Q: How can an antibody grip a helical surface where a few hydrophobic side chains lie among many charged and polar ones? The target is an HPt domain-containing protein from Endozoicomonas, and the binder is an Fv.

Target: MLDLTNLQQITDGNRAMLNSLLSEFVRTTDSDLKDLANAVSSQQKDLITRLSHRIKGAASIVGASELAELTGELETKGKQAHPDDSSELLNKIIDCYNDVSKEIDLYK

Starting Fv: VH: EVQLVESGGGLVQPGGSLRLSCAASGFTIKDYAIHWVRQAPGKGLEWVAATSLYRGRTTYADSVKGRFTISADTSKNTAYLQMNSLRAEDTAVYYCARGTTSPPDVFAYWGQGTLVTVSS VL: DIQMTQSPSSLSASVGDRVTITCRASQSIGILLAWYQQKPGKAPKLLIYSFFFLGSGVPSRFSGSRSGTDFTLTISSLQPEDFATYYCQQSGSGITFGQGTKVEIK

The predicted pose of the binder on its target:
Amino acid sequence: MLDLTNLQQITDGNRAMLNSLLSEFVRTTDSDLKDLANAVSSQQKDLITRLSHRIKGAASIVGASELAELTGELETKGKQAHPDDSSELLNKIIDCYNDVSKEIDLYK
Amino acid sequence: EVQLVESGGGLVQPGGSLRLSCAASGFTIKDYAIHWVRQAPGKGLEWVAATSLYRGRTTYADSVKGRFTISADTSKNTAYLQMNSLRAEDTAVYYCARGTTSPPDVFAYWGQGTLVTVSS
Amino acid sequence: DIQMTQSPSSLSASVGDRVTITCRASQSIGILLAWYQQKPGKAPKLLIYSFFFLGSGVPSRFSGSRSGTDFTLTISSLQPEDFATYYCQQSGSGITFGQGTKVEIK
């Protein structure tokens, strides 16, 4: 579920600016998720942590709270000695991002 | 090794019937969705039908609803496509493919295809 | 019903060329787009799913991207074995394939 309240307040109801911020979120998150998937596959713990943190921050700004929560979980796993189960959590992140992407397409 | 083998294709007259089989090995068909995808000669791919035993669901393309019935026999690890009231536009190579246990439905495993020709 | 408009319908290219193929969805499909390669007389082979994940054993010269509902398959350096027909497939609502793009040797 996407809550645009924060972005609507930041943009003062400017629809073009809101759409531009959403488009930037999708563009950067598509790239970051591709990199995150590669990092998970290669068990690169530092990269998993940094990419998860970045996606979490962006998701929080656009009001994608479930995506922020799931990427926060993956960030925490990246700091552990054994980032086991990262593939399962990554799949949940990707599924959630699909829902967010469809919801953004609807608003734009 | 995951394998899907189609059989039962052939020449049939318009209005006729044919039953295709998709024999699976290397996995249990009740755990996956089984799809039929067809390709008319020189044309693109068209999804036809799917059955998912673990979800208890069957779905059909509008072009075949009411004429085609997809089913499966878990004891033989085989899916079937019963095709009735065949038309010339049903002429195609018919592939069976294994979907995934969850979305997205993508097809990493395909059979070799079986040709169905509907002609007078 | 979601229509997938694939372009171009065919192209000619040389070994080593960068090739791009596009699919446009008639409505939102989220990330749920796959790409397939098909050679004559053979079943399709999965290249990419969820628009950017490589299928098993697929070389890294294949990549996928999107902008909105426009999806792109890129082959960074075309190889002799890449001459084939390529199809996109959506699974956001039902299952629909694009019409195909034939890649031929120049």
């Amino acid at each position: 579920m996407l809550d645009l309240t924060n972005l609507q307040q930041i943009t003062d109801g400017n629809r073009a600016m809101l759409n531009s911020l959403l488009s930037e979120f999708v563009r950067t998150t598509d790239s970051d998720l591709k990199d995150l998937a590669n990092a998970v596959s290669s068990q690169q713990k530092d990269l998993i942590t940094r990419l998860s943190h970045r996606i979490k921050g962006a998701a929080s700004i656009v009001g994608a709270s479930e995506l922020a929560e799931l990427t926060g979980e993956l960030e925490t796993k990246g700091k552990q000695a054994h980032p086991d189960d990262s593939s399962e959590l990554l799949n949940k992140i990707i599924d959630c991002y699909n829902d967010v992407s469809k919801e953004i397409d609807l608003y734009k | 090794e995951v394998q899907l083998v189609e059989s039962g294709g052939g020449l049939v007259q318009p209005g006729g019937s044919l039953r295709l089989s998709c024999a699976a090995s290397g996995f249990t068909i009740k755990d996956y969705a089984i799809h039929w995808v067809r390709q008319a000669p020189g044309k693109g791919l068209e999804w036809v039908a799917a059955t998912s035993l673990y979800r208890g669901r069957t779905t059909y393309a509008d072009s075949v609803k009411g004429r085609f019935t997809i089913s499966a026999d878990t004891s033989k690890n085989t899916a079937y496509l019963q095709m009735n009231s065949l038309r010339a536009e049903d002429t195609a190579v018919y592939y069976c493919a294994r979907g995934t246990t969850s979305p997205p439905d993508v097809f990493a495993y395909w059979g070799q295809g079986t040709l169905v020709t509907v002609s007078s | 019903d979601i229509q997938m408009t694939q372009s171009p319908s065919s192209l000619s290219a040389s070994v080593g060329d960068r090739v791009t193929i596009t699919c446009r969805a008639s409505q939102s499909i989220g990330i749920l787009l796959a790409w397939y390669q098909q050679k004559p007389g053979k079943a399709p082979k999965l290249l990419i799913y969820s628009f950017f994940f490589l299928g098993s054993g697929v070389p890294s010269r294949f990549s996928g991207s999107r902008s909105g509902t426009d999806f792109t398959l890129t082959i960074s350096s075309l190889q002799p074995e890449d001459f084939a027909t390529y199809y996109c497939q959506q699974s956001g609502s039902g299952i629909t394939f694009g019409q195909g793009t034939k890649v031929e040797i120049k």

A: It has to cover the nonpolar groups while finding partners for the polar ones it takes out of water. Every structure and effect on binding here is computed rather than measured. Numbering runs sequentially along each chain, not by an antibody scheme, and antibody residues are marked VH or VL.

Q: What does VL p.Phe51Arg do?

A: It is predicted to be strongly deleterious. The phenylalanine rests against target Asp30, but the mutant has no reliable placement, so contacts cannot explain the loss. A nearby acid is apparently not enough to favor arginine.

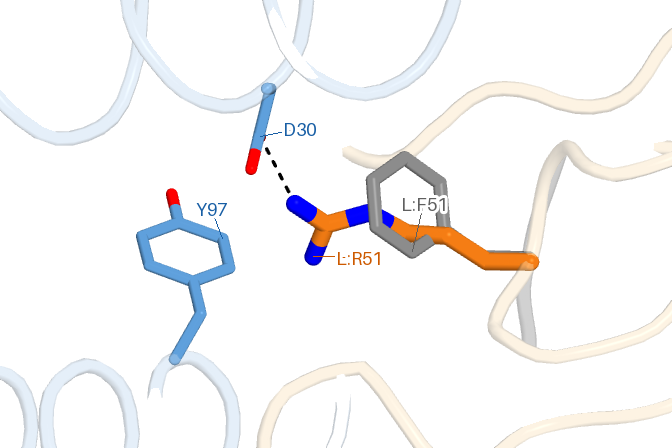
VL p.Phe51Arg is shown with target Asp30 and Tyr97, the old side chain gray, the new one orange and target residues blue. Here and below, any dashes link polar atoms that lie close in one sampled model; the text follows the consensus of the predictions, so the two can differ.

Q: And VL p.Gly92Ile?

A: This is predicted to destabilize the complex greatly. The glycine grazes target Lys102, and with isoleucine no dependable arrangement emerges. A branched hydrocarbon may fit poorly beside that charge.

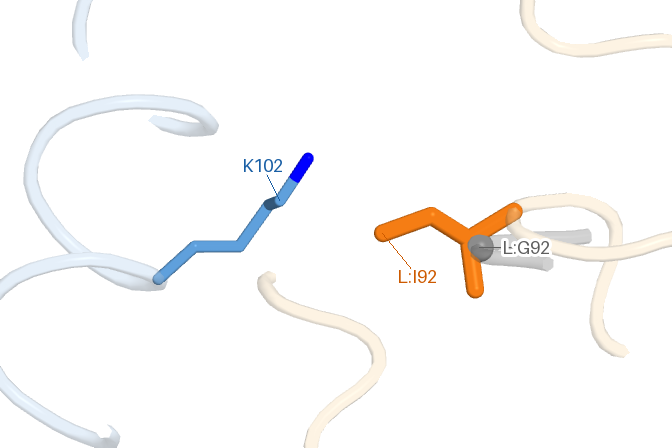
VL p.Gly92Ile appears beside target Lys102.

Q: What about VL p.Ser28Gly/p.Phe51Leu/p.Phe52Tyr?

A: The combination is predicted to be severely deleterious. Originally, VL Ser28 hydrogen-bonds to target Asp105, VL Phe51 meets target Asp30, and VL Phe52 covers target Leu33 and Lys34. The mutant's binding geometry is uncertain, and no single substitution can be blamed. The starting design remains the reference.

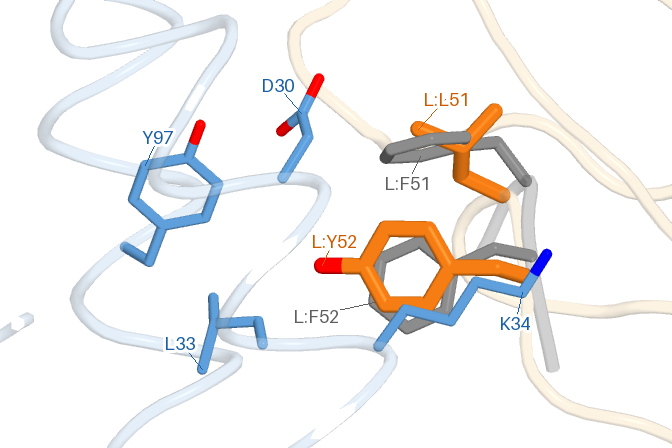
VL p.Phe51Leu/p.Phe52Tyr is shown with target Asp30, Leu33, Lys34 and Tyr97.

Q: How does VL p.Phe53Ile fare?

A: It is predicted to be beneficial and becomes the reference. The phenylalanine lies on target Ala37 and Ile94, while isoleucine keeps only the latter contact. However, VL Phe52 now reaches target Ile94, and the VL Gly64 backbone hydrogen-bonds to target Lys34. A smaller hydrophobe may let its neighbors settle closer.

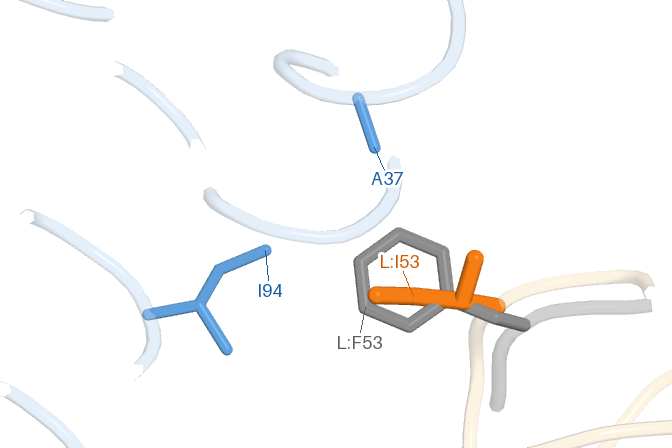
VL p.Phe53Ile appears with target Ala37 and Ile94.

Q: What happens with VH p.Pro103Arg?

A: The prediction is neutral, so the reference stands. Proline has no stable target contact, whereas arginine reaches from CDR-H3 to form a salt bridge with target Asp95. The cost of desolvating the charges may offset their attraction.

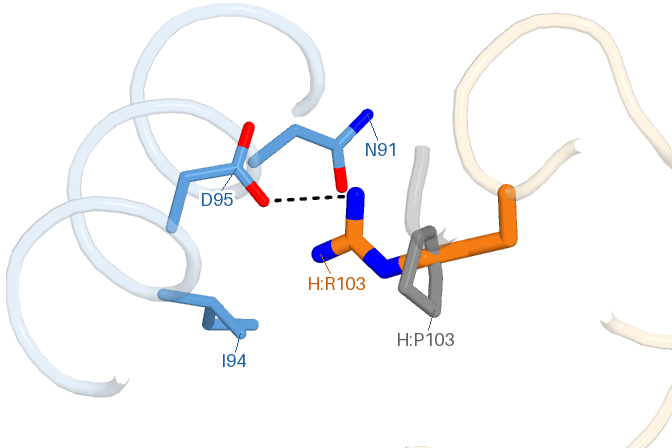
VH p.Pro103Arg is shown with target Asn91, Ile94 and Asp95.

Q: And VH p.Thr101Gly, in the same loop?

A: It is predicted to be neutral and is not kept. Neither residue touches the target consistently, which fits the lack of effect.

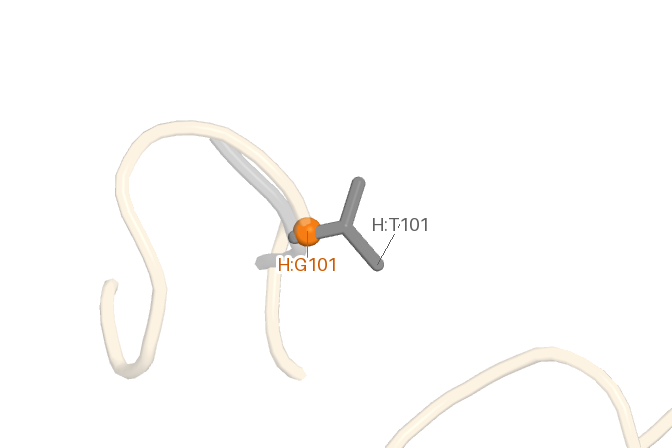
VH p.Thr101Gly has no target residue near enough to draw.

Q: What of VH p.Tyr54Lys/p.Pro103Arg with VL p.Gly92Asp?

A: Together they are predicted to stabilize the complex, and all three enter the reference. None of the replaced residues holds a steady contact. Now VH Arg103 pairs with target Asp95 and VL Asp92 with target Lys102, while VH Lys54 stays unengaged and the VL Gly64 hydrogen bond disappears. Since the arginine alone is neutral, the aspartate is a plausible contributor, though its effect is not isolated.

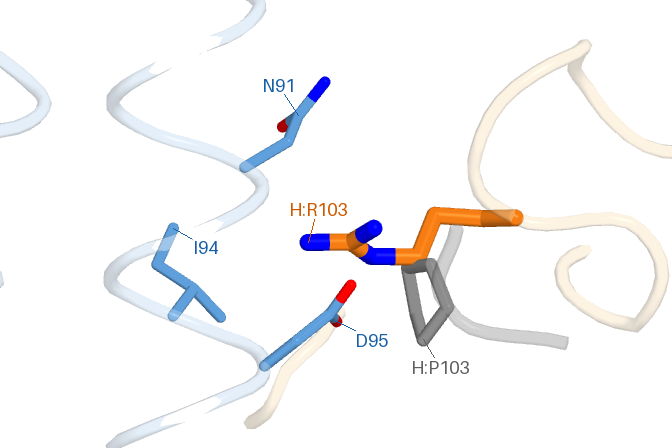
VH p.Pro103Arg appears beside target Asn91, Ile94 and Asp95.

Q: How about VH p.Ser102Ala/p.Arg103Ser with VL p.Ile53Gly?

A: This mutant is predicted to be strongly deleterious. VH Ala102 preserves the serine's contact with target Asn91, but the salt bridge to target Asp95 goes. Target Ile94 loses both its light touch with VL Ile53 and its packing against VL Ile31. Uncovering that hydrophobe and removing the charge pair could both matter.

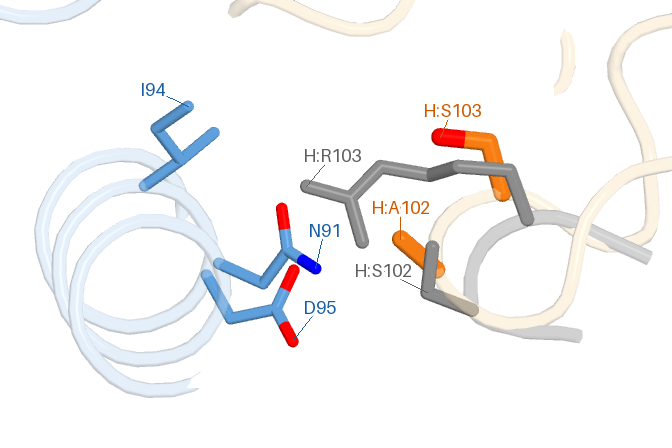
VH p.Ser102Ala/p.Arg103Ser is shown with target Asn91, Ile94 and Asp95.

Q: What does VL p.Phe51Ala/p.Ser91Tyr do?

A: The pair is predicted to be beneficial and joins the reference. Alanine gives up the ring's contact with target Asp30, and VL position 91 has no regular partner before or after. Meanwhile VL Phe52 picks up target Asp30, VL Ile53 reaches target Ala37, and VL Gly64 regains its bond to target Lys34. This suggests CDR-L2 seats better, through either substitution or both.

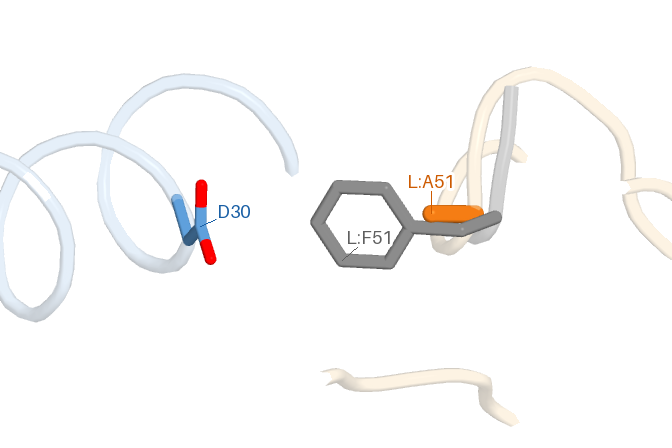
VL p.Phe51Ala appears beside target Asp30.

Q: And VL p.Gly30His/p.Leu32Ser/p.Ser50Leu?

A: A large destabilization is predicted. In the reference, VL Gly30 skims target Asn98, Ser101, Lys102 and Asp105, VL Leu32 rests on target Asn98, and VL Ser50 brushes target Ile94. Enlarging two small residues might crowd the helix, but the mutant cannot be placed reliably enough to tell.

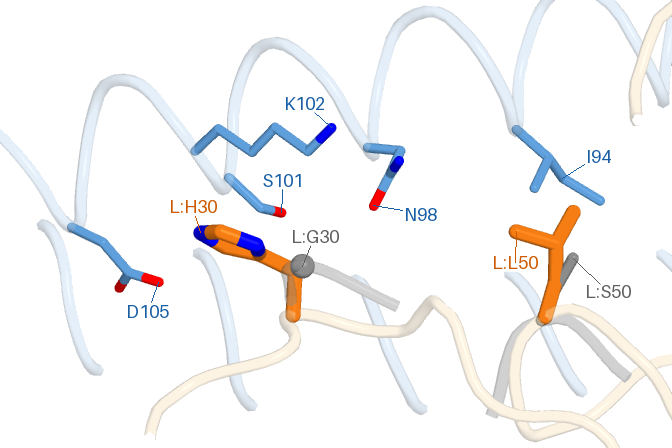
VL p.Gly30His/p.Ser50Leu is shown with target Ile94, Asn98, Ser101, Lys102 and Asp105.

Q: What about VL p.Phe52Tyr alone?

A: It is predicted to be neutral, and phenylalanine stays. Both rings cover target Asp30, Leu33 and Lys34. The hydroxyl adds a hydrogen bond to that aspartate, perhaps merely replacing one with water.

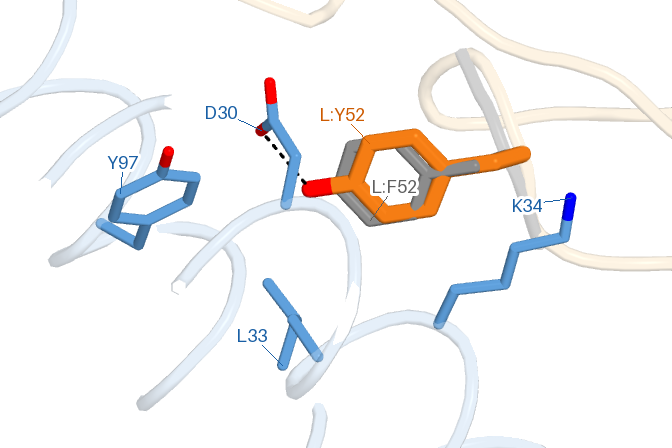
VL p.Phe52Tyr appears with target Asp30, Leu33, Lys34 and Tyr97.

Q: How does VL p.Ser28Arg/p.Ile53Gln compare?

A: It is predicted to destabilize the complex severely. Arginine trades the serine's hydrogen bond to target Asp105 for a salt bridge. Glutamine keeps target Ile94 and bonds to target Asn91, but leaves target Ala37. VH Arg103 replaces VH Ser102 against that asparagine, and VL Ile31 gains target Ile94. Framework hydrogen bonds vanish, from VL Gly64 to target Lys34 and from VL Arg66 to target Tyr97, so the new contacts may come at the expense of overall fit.

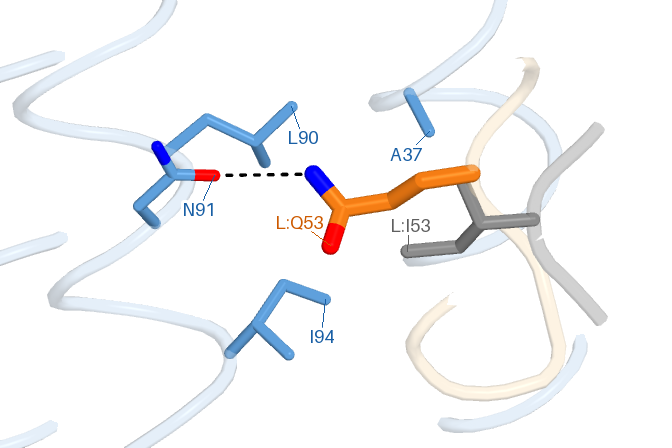
VL p.Ile53Gln is shown with target Ala37, Leu90, Asn91 and Ile94.

Q: What happens with VL p.Gly30Glu?

A: The substitution is predicted to be strongly deleterious. Where glycine only skims the helix, glutamate presses on target Asn98 and Lys102 and bonds to the lysine's backbone, placing its charge near target Asp105. VL Asp92 loses its salt bridge, VL Ser28 its packing on target Asp105, and VL Arg66 its bond to target Tyr97. Repulsion and crowding are likely causes.

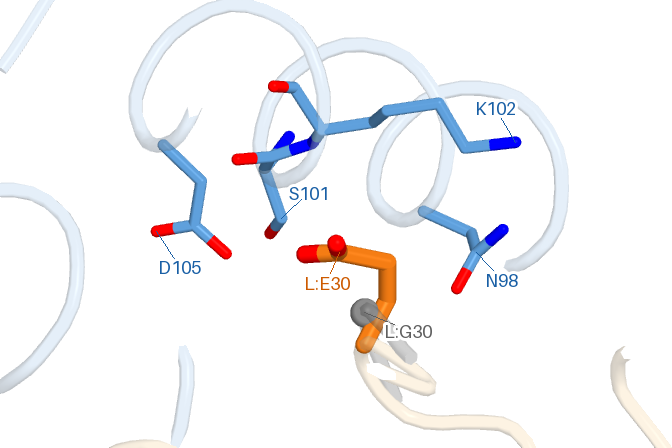
VL p.Gly30Glu appears with target Asn98, Ser101, Lys102 and Asp105.

Q: And VL p.Ile31Leu/p.Phe52Trp?

A: This pair is predicted to be deleterious. Leucine retains the isoleucine's contacts with target Tyr97 and Asn98. Tryptophan keeps target Leu33 and Lys34 but exchanges target Asp30 for Ile94 and Tyr97. VL Ile53 loses target Ala37, and VL Arg66 its bond to target Tyr97, possibly because the larger ring displaces them.

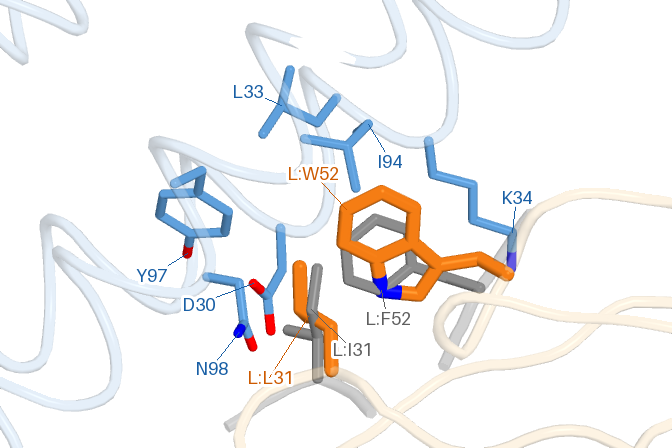
VL p.Ile31Leu/p.Phe52Trp is shown with target Asp30, Leu33, Lys34, Ile94, Tyr97 and Asn98.

Q: What of VL p.Leu32Glu/p.Ile53Ser/p.Asp92Glu?

A: The mutant is predicted to destabilize the complex. VL Glu32 keeps the leucine's contact with target Asn98 and adds a hydrogen bond there, both glutamates pair with target Lys102, and VH Arg103 bonds to target Asn91. Yet VL Ser53 scarcely reaches target Ala37 and Ile94, and VL Phe52 loses target Leu33. The polar gains seem not to repay the lost packing.

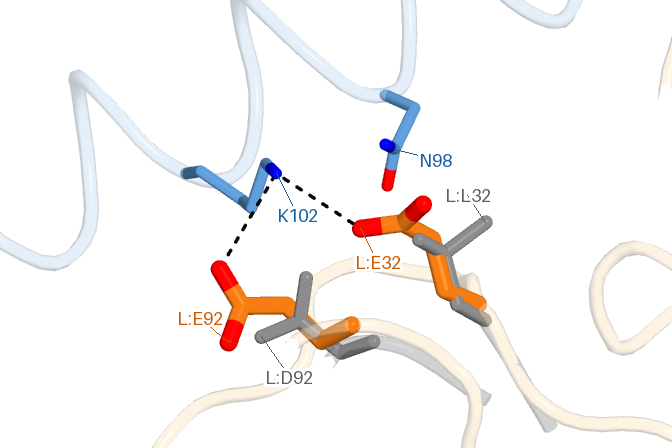
VL p.Leu32Glu/p.Asp92Glu appears with target Asn98 and Lys102.

Q: Which design comes out best overall?

A: The one carrying VH p.Tyr54Lys/p.Pro103Arg and VL p.Phe51Ala/p.Phe53Ile/p.Ser91Tyr/p.Gly92Asp. It is predicted to form a far more stable complex than the start, with a confidently modelled interface.

Its sequence: VH: EVQLVESGGGLVQPGGSLRLSCAASGFTIKDYAIHWVRQAPGKGLEWVAATSLKRGRTTYADSVKGRFTISADTSKNTAYLQMNSLRAEDTAVYYCARGTTSRPDVFAYWGQGTLVTVSS VL: DIQMTQSPSSLSASVGDRVTITCRASQSIGILLAWYQQKPGKAPKLLIYSAFILGSGVPSRFSGSRSGTDFTLTISSLQPEDFATYYCQQYDSGITFGQGTKVEIK

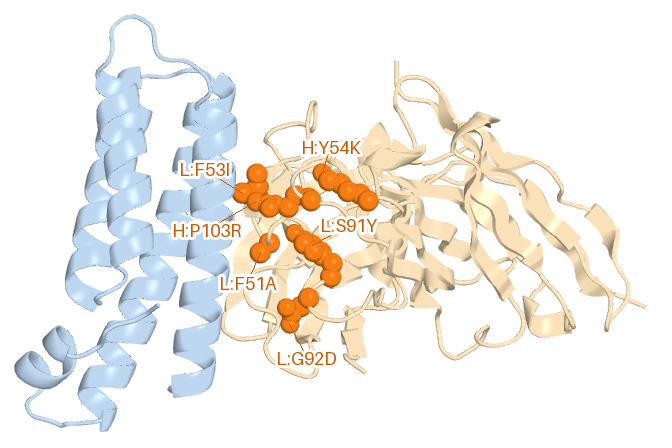
The whole final complex shows the target pale blue, the binder pale orange and side chains differing from the start as orange spheres.

Q: So what does this target want from a binder?

A: The predictions favor an interface carried mostly by VL. Its hydrophobic center is phenylalanine or tyrosine at VL 52, over target Asp30, Leu33 and Lys34, and isoleucine at VL 53, on target Ala37 and Ile94. VL Ile31 and Leu32 pack around target Asn98. VL Arg66 ties together target Asp30, Tyr97 and Ser101, while VL Ser28 and the VL Gly64 backbone bond to target Asp105 and Lys34, respectively.

At the rim, they favor aspartate at VL 92 facing target Lys102 and arginine at VH 103 facing target Asp95, though the benefit appears only in combination. They disfavor arginine at VL 51, isoleucine at VL 92 and glutamate in place of VL Gly30, as well as combinations putting glycine or a polar residue at VL 53. An added hydrogen bond or salt bridge is not expected to help if it unsettles the surrounding fit.